A minibinder on a pyridoxamine 5'-phosphate oxidase family protein

The surface we are looking at belongs to a pyridoxamine 5'-phosphate oxidase family protein from Actinomycetes. It is a patch of strands bordered by short helices and loops, and a helical binder of 63 residues covered it with its second and third helices. All structures and binding effects here came from computer models, and none should be taken as an experimental result.

The target sequence: MTATDTNTEARTLDEALQGLHFAMVGTPDNEVWKSRPLTLAGIEGSSLHFLVSADADWVQSIGTGSTRCGTTFSDPSKNDYVALQGSARALRDQGLIEALWSPEAGAYFEGKDDPNIRVLAVDVERGEYWDSPGGTIGRLLALTKAAAGGDPGKEGPIKL

The starting binder: MSIVEEQYEEVMEEAEARGFSDDDLDYMRQMAEEAMEFADDGDPDWIREFKFFLNSLLNYAAQ

Structure prediction before any mutation:
Amino acid sequence: MTATDTNTEARTLDEALQGLHFAMVGTPDNEVWKSRPLTLAGIEGSSLHFLVSADADWVQSIGTGSTRCGTTFSDPSKNDYVALQGSARALRDQGLIEALWSPEAGAYFEGKDDPNIRVLAVDVERGEYWDSPGGTIGRLLALTKAAAGGDPGKEGPIKL
Amino acid sequence: MSIVEEQYEEVMEEAEARGFSDDDLDYMRQMAEEAMEFADDGDPDWIREFKFFLNSLLNYAAQ
Repeated sequence: MTATDTNTEARTLDEALQGLHFAMVGTPDNEVWKSRPLTLAGIEGSSLHFLVSADADWVQSIGTGSTRCGTTFSDPSKNDYVALQGSARALRDQGLIEALWSPEAGAYFEGKDDPNIRVLAVDVERGEYWDSPGGTIGRLLALTKAAAGGDPGKEGPIKL
Repeated sequence: MSIVEEQYEEVMEEAEARGFSDDDLDYMRQMAEEAMEFADDGDPDWIREFKFFLNSLLNYAAQ
């Protein structure tokens, strides 16, 4: 990464994910990549936390080990995108479950003591963000505005 | 119509019935349609996770 690129700026994980709540979370399944939508429950250091169900086969397949994991956050109204890569573990930690619990989780689980709750802990190893106005069209317009002295938007790596 | 599409239509009908703004409906539609690009109608885990996601999306947009 070059520090001299004026359109490139490093962001912390917390900075990049401000206002981003929903992710497509991908894990390998044999020879394919499978993704499902999950709601971010918390961030701790460089780890992302999601509440997931032990009933899901993909969660069971992680077992006590880990798996490769990619997460993509987007807000199409702002054309904010963050792509993160790392490894995921499925944890049963009651204290962490209670810290991450929200009323919305009650639609999916039988309270914070539900024995099916697991925390998917994604240890982020690498990532990038893109922050441009108005989606794909907005990125093109931002480049035109930059040539005329406007704000071209920003992109860069996630510093961990 | 697939189960995934039925879940999507039900949530959008609920949001419309609740009087969500056009901007909120557009946001919900875009987020749900992005997730549906990865839909696996034959996977009950995916179907369950999508239903939870749609409910979370509905609650978020209601704020």

Each mutant was built from the best binder so far, which I will call the working design, and compared with it. Every replacement was in the binder.

We began with E49→D, in the third helix. The glutamate lay against target R36 and W58 and hydrogen-bonded to W58. The mutant was predicted to destabilize the complex and was set aside. Aspartate kept the hydrogen bond and the R36 contact but no longer packed against W58, perhaps because of its shorter reach.

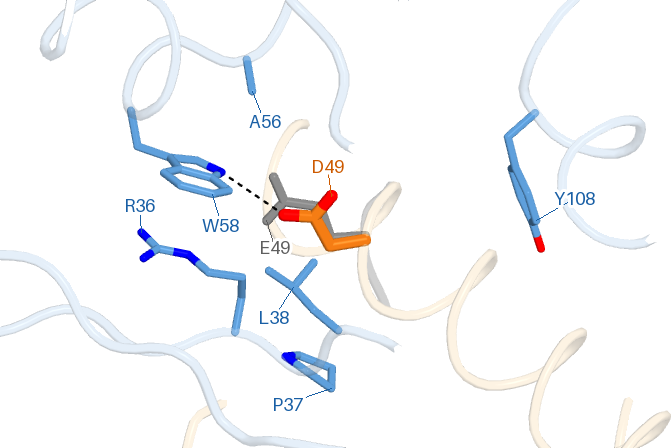
E49→D near target R36 and W58, with the old side chain gray, the new one orange and target residues blue. In every panel, a dashed line is a polar contact in that particular model; the text counts only contacts that most of the models share.

F52→I, in the same helix, replaced a ring that rested on target Y108. This was predicted to stabilize the complex, and it became the working design. Isoleucine met the same tyrosine, so the contacts alone did not explain the gain; a compact hydrophobic group may simply have fitted better.

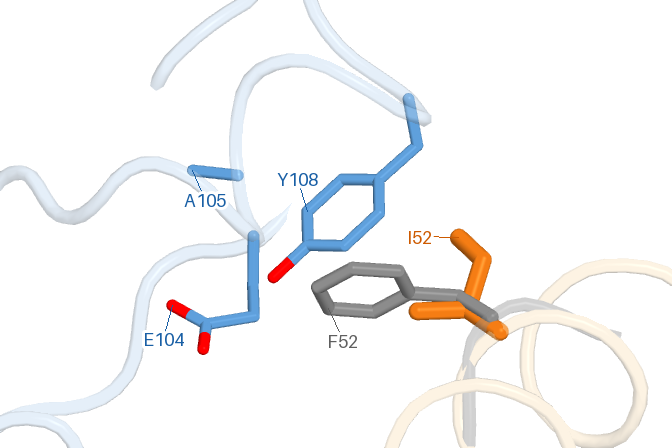
F52→I with target E104, A105 and Y108.

One turn along came S56→N, where serine only grazed target F22 and T39. Predicted stability was about unchanged, so serine stayed. Asparagine hydrogen-bonded to T39 and binder N59 reached target E104, but binder E49 lost hold of target W58. The gains and losses may have cancelled.

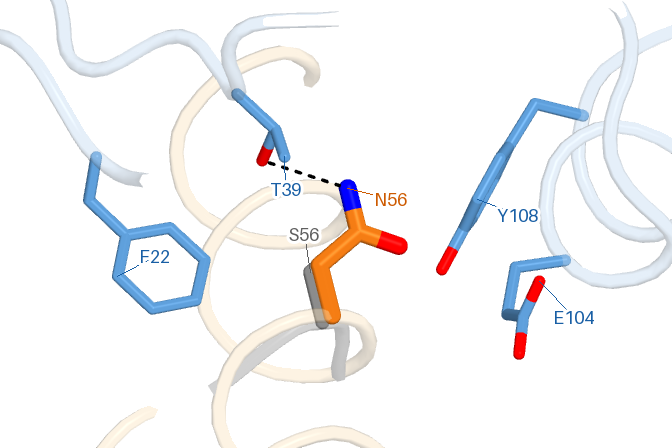
S56→N among target F22, T39, E104 and Y108.

In the second helix, M31→Q changed a methionine that lay against target F22 and P76. The model predicted a less stable complex. Glutamine hydrogen-bonded to the backbone of target S74, and binder Y27 and S56 picked up contacts, but in this setting they apparently did not repay the lost methionine packing.

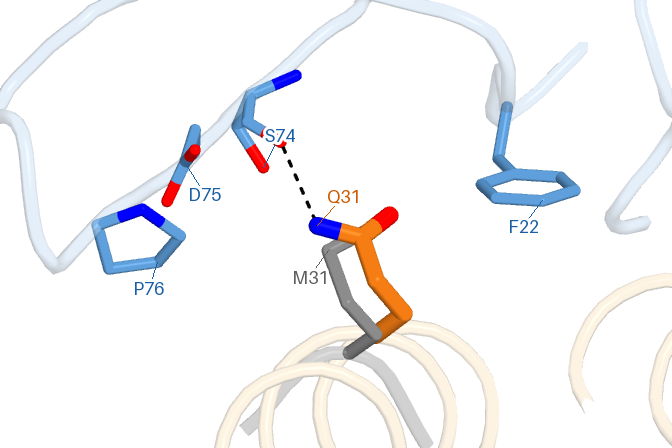
M31→Q with target F22, S74, D75 and P76.

Then came F50→R + F53→V + L57→D. Binder F50 had brushed target P37, F53 had covered F22 and P37, and L57 had leaned on F22. The set was predicted to destabilize the complex severely, and the model could not place the binder reliably. Shrinking one hydrophobic side chain and charging two others probably spoiled this nonpolar face, though the blame could not be divided.

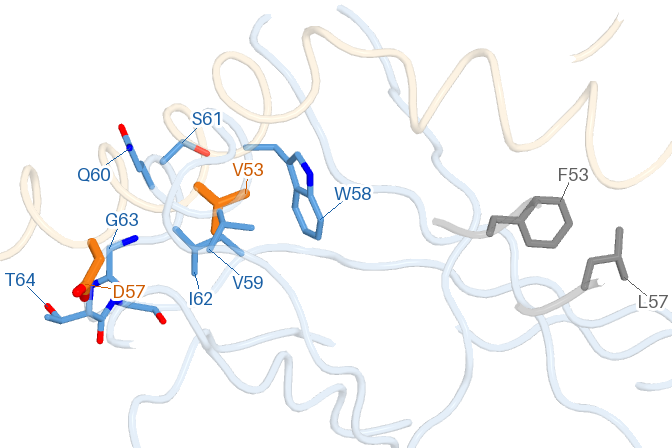
F53→V + L57→D overlaid on the earlier design's pose, with target W58 through G65.

E34→I removed a second-helix glutamate that hydrogen-bonded to target S74. It was predicted to destabilize the complex. Isoleucine settled against target P76, and binder Y27 and N55 gained packing, while binder E49 parted from target W58. Giving up those hydrogen bonds may have been too costly here.

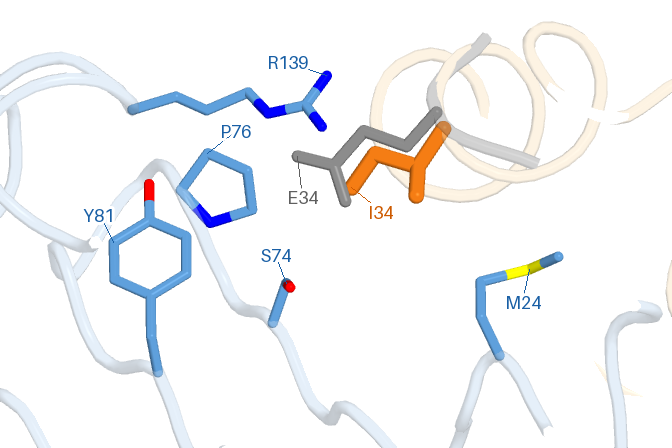
E34→I near target M24, S74 and P76.

With N55→I we turned to a third-helix residue that had no lasting contact with the target. Predicted stability fell. Isoleucine scarcely reached target A107, so it probably added hydrophobic surface with little to bury it against.

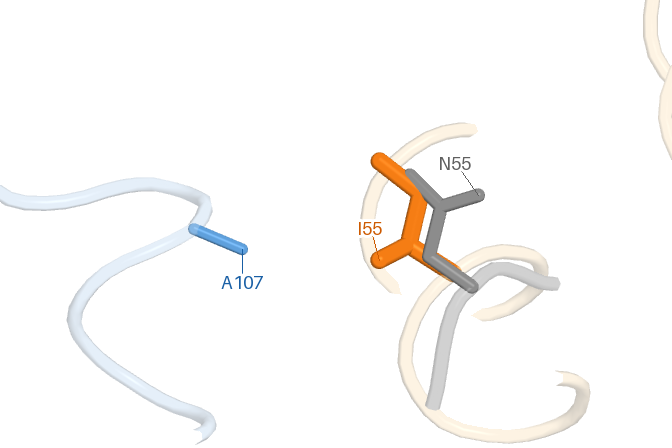
N55→I beside target A107.

Next was D43→E + R48→M + Y60→F. Binder D43, in a loop, formed a salt bridge with target K34; R48 had no regular partner in the working design; and Y60 lay on target H21 and F22. Together they were predicted to destabilize the complex greatly. No trustworthy binding arrangement emerged, leaving no contacts to explain the loss or single out a replacement.

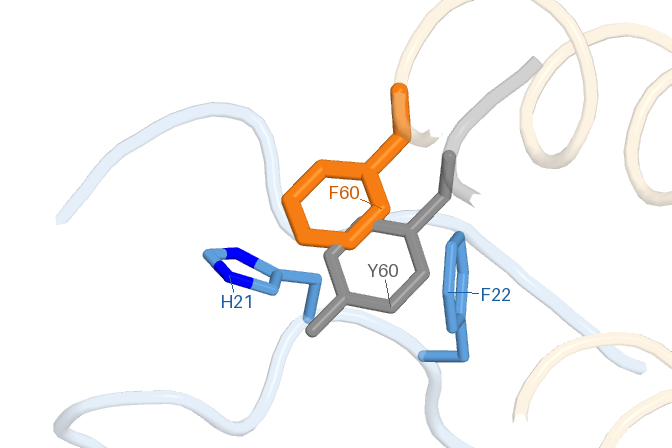
Y60→F with target H21 and F22.

S56→I revisited the serine that skimmed target F22 and T39. The prediction was a large destabilization. Yet isoleucine packed against target F22, T39 and Y108, and binder A35 gained target M24. Since asparagine had been tolerated, I would infer that this spot suited a polar group and was crowded by a branched, nonpolar one.

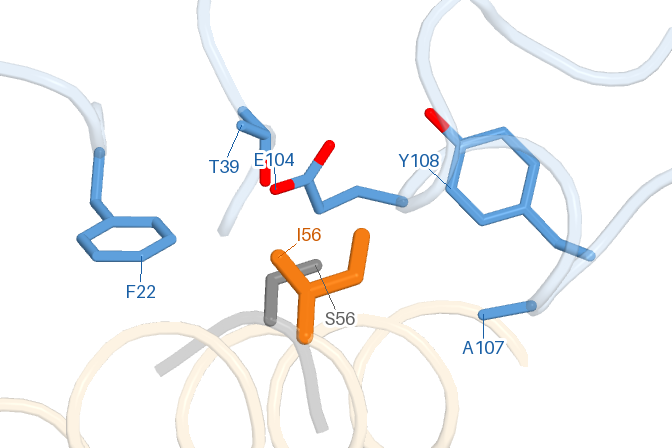
S56→I among target F22, T39 and Y108.

E6→Q altered a first-helix residue with no steady hold on the target. It was predicted to make essentially no difference and was not kept. Glutamine found no partner either, as one might expect away from the interface.

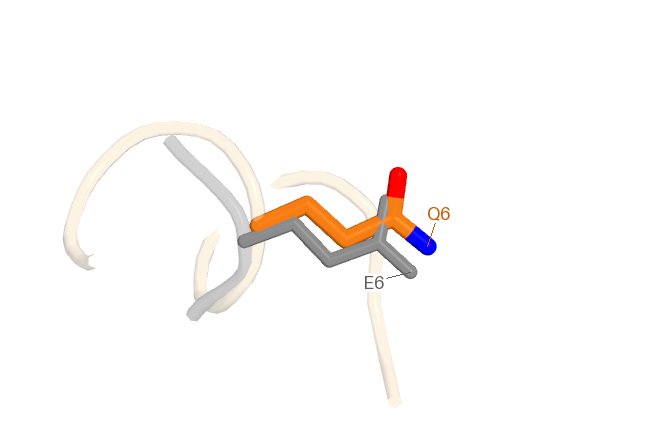
E6→Q, with no target residue near enough to draw.

M31→Q + E34→I + S56→N brought together replacements we had seen singly. The methionine had packed on target F22 and P76, the glutamate had bonded to S74, and the serine had lightly touched F22 and T39. This mutant was predicted to stabilize the complex and became the working design, although no member had helped alone.

Binder Q31 now touched target F22 and bonded to the S74 backbone, I34 covered P76, and N56 both packed against and bonded to T39. Binder Y27 gained target F22 and binder Q30 engaged target D75, while the salt bridge from binder D40 to target K34 disappeared. Plausibly, positions 31 and 34 had traded jobs, each supplying the kind of contact the other gave up. The credit, though, belonged to the whole set.

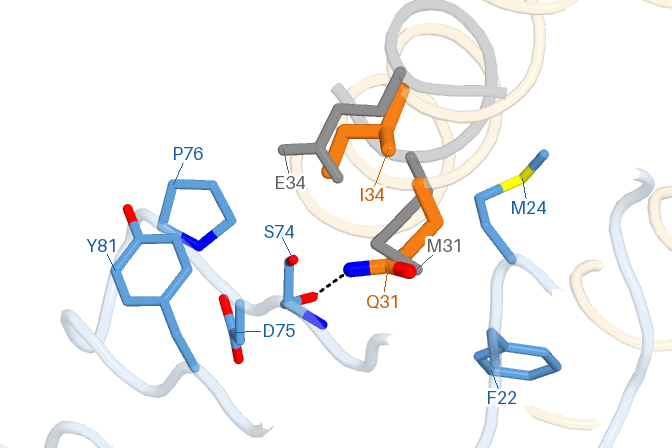
M31→Q + E34→I with target F22, S74, D75 and P76.

In E49→D + I52→L + N59→S, the old residues rested on target R36, Y108 and E104, respectively. Destabilization was predicted, and we kept the working design. All those contacts survived, with added hydrogen bonds to target W58, Y108 and E104 and some new packing, although binder Q30 stopped packing on target D75. The contacts gave no clear reason for the decline, but E49→D had already been unfavorable alone.

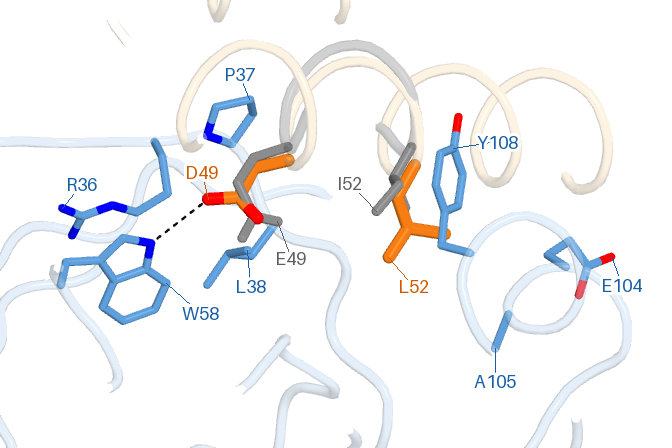
E49→D + I52→L near target R36, L38, W58 and Y108.

F53→M replaced the ring that now spanned target F22, P37 and L38. This was predicted to destabilize the complex. Methionine held F22 and P37 but lost L38, which binder E49 picked up. A flexible chain probably filled the space less well than a flat ring.

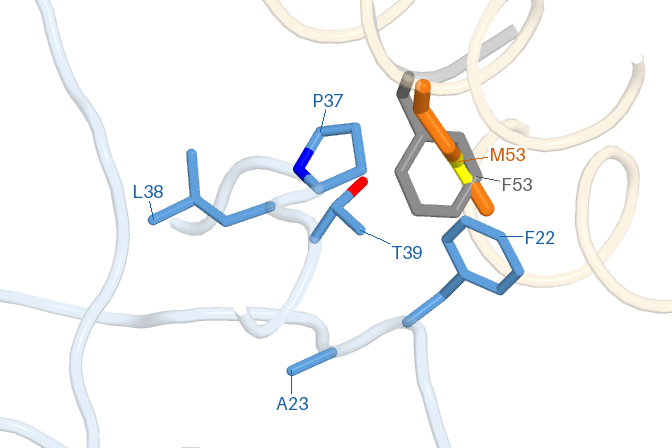
F53→M with target F22, P37 and L38.

We then had I52→N + F53→W + N55→P. Binder I52 and N55 both lay against target Y108, and F53 against F22, P37 and L38. Predicted stability dropped sharply. N52 still touched Y108, and tryptophan kept the ring's partners while bonding to target T39, but P55 made no lasting contact and binder Q30 released target D75. Proline may have distorted the helix, though the polar N52 or bulkier W53 could also have contributed.

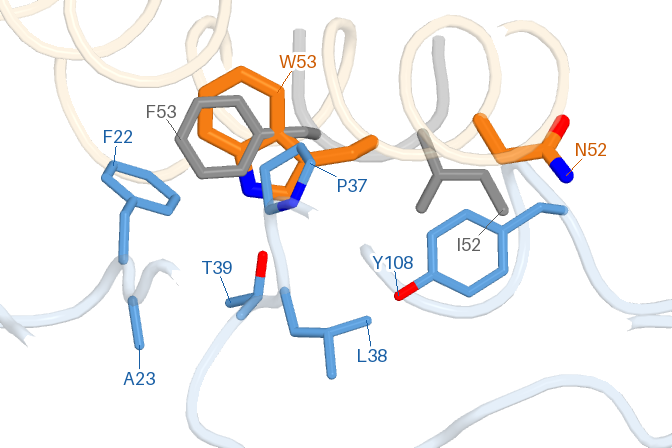
I52→N + F53→W with target F22, P37, T39 and Y108.

R48→K exchanged a third-helix arginine that only brushed target D55 and A56. The complex was predicted to be about as stable as before, and arginine remained. Lysine kept the charge and made similarly faint contact with target S53 and D55, suggesting that little depended on the choice.

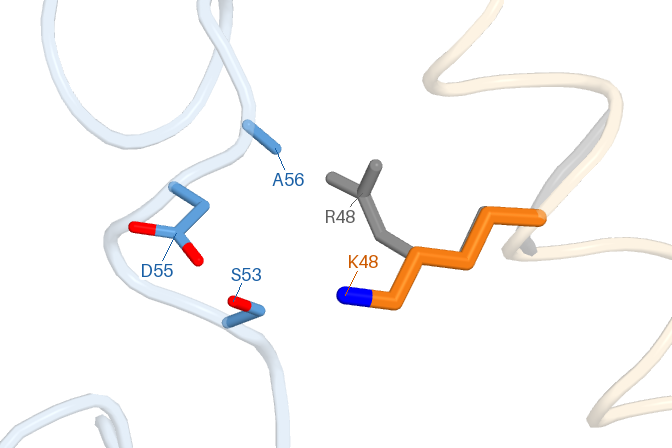
R48→K near target S53, D55 and A56.

Y27→F took the hydroxyl off a second-helix ring lying on target F22. Predicted stability hardly moved, and tyrosine was retained. Phenylalanine still met F22, so the ring seemed sufficient, even though binder Q30 lost its links to target D75 and S77.

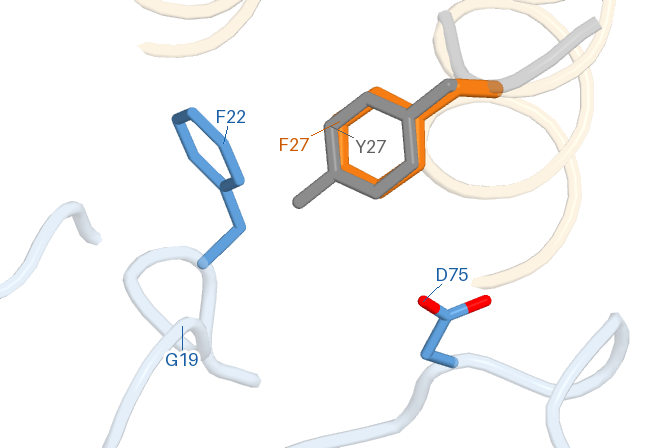
Y27→F with target G19, F22 and D75.

The best design overall therefore carried M31→Q + E34→I + F52→I + S56→N. It was predicted to form a far more stable complex than the starting binder, with a confidently modelled interface.

Its sequence: MSIVEEQYEEVMEEAEARGFSDDDLDYMRQQAEIAMEFADDGDPDWIREFKIFLNNLLNYAAQ

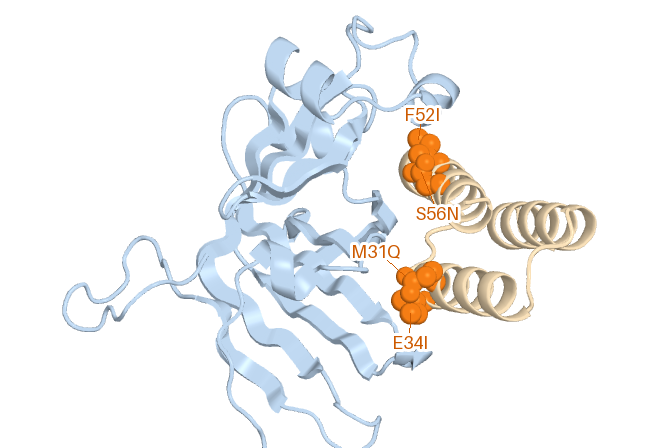
The final complex, with the target pale blue, the binder pale orange and side chains that differ from the start as orange spheres.

So what did this target want? The predictions favored a hydrophobic center over target F22, P37 and L38, with phenylalanine at binder position 53, flanked by Y27, W46, F50, L57 and Y60. They preferred isoleucine to phenylalanine at binder 52, against target Y108, and glutamate to aspartate at binder 49, beside target R36. Binder Q31, I34 and N56 were favored as a set, offering a hydrogen bond to target S74, nonpolar cover for P76 and a polar partner for T39.

The predictions argued against isoleucine at binder 55 or 56, methionine at 53, and changing 31 or 34 alone. Mutants that put charges on the hydrophobic face or proline in the third helix also fared badly, though those replacements were never tested singly. Extra contacts were not enough: the models seemed to favor side chains whose shape and polarity suited both the target and their neighbors.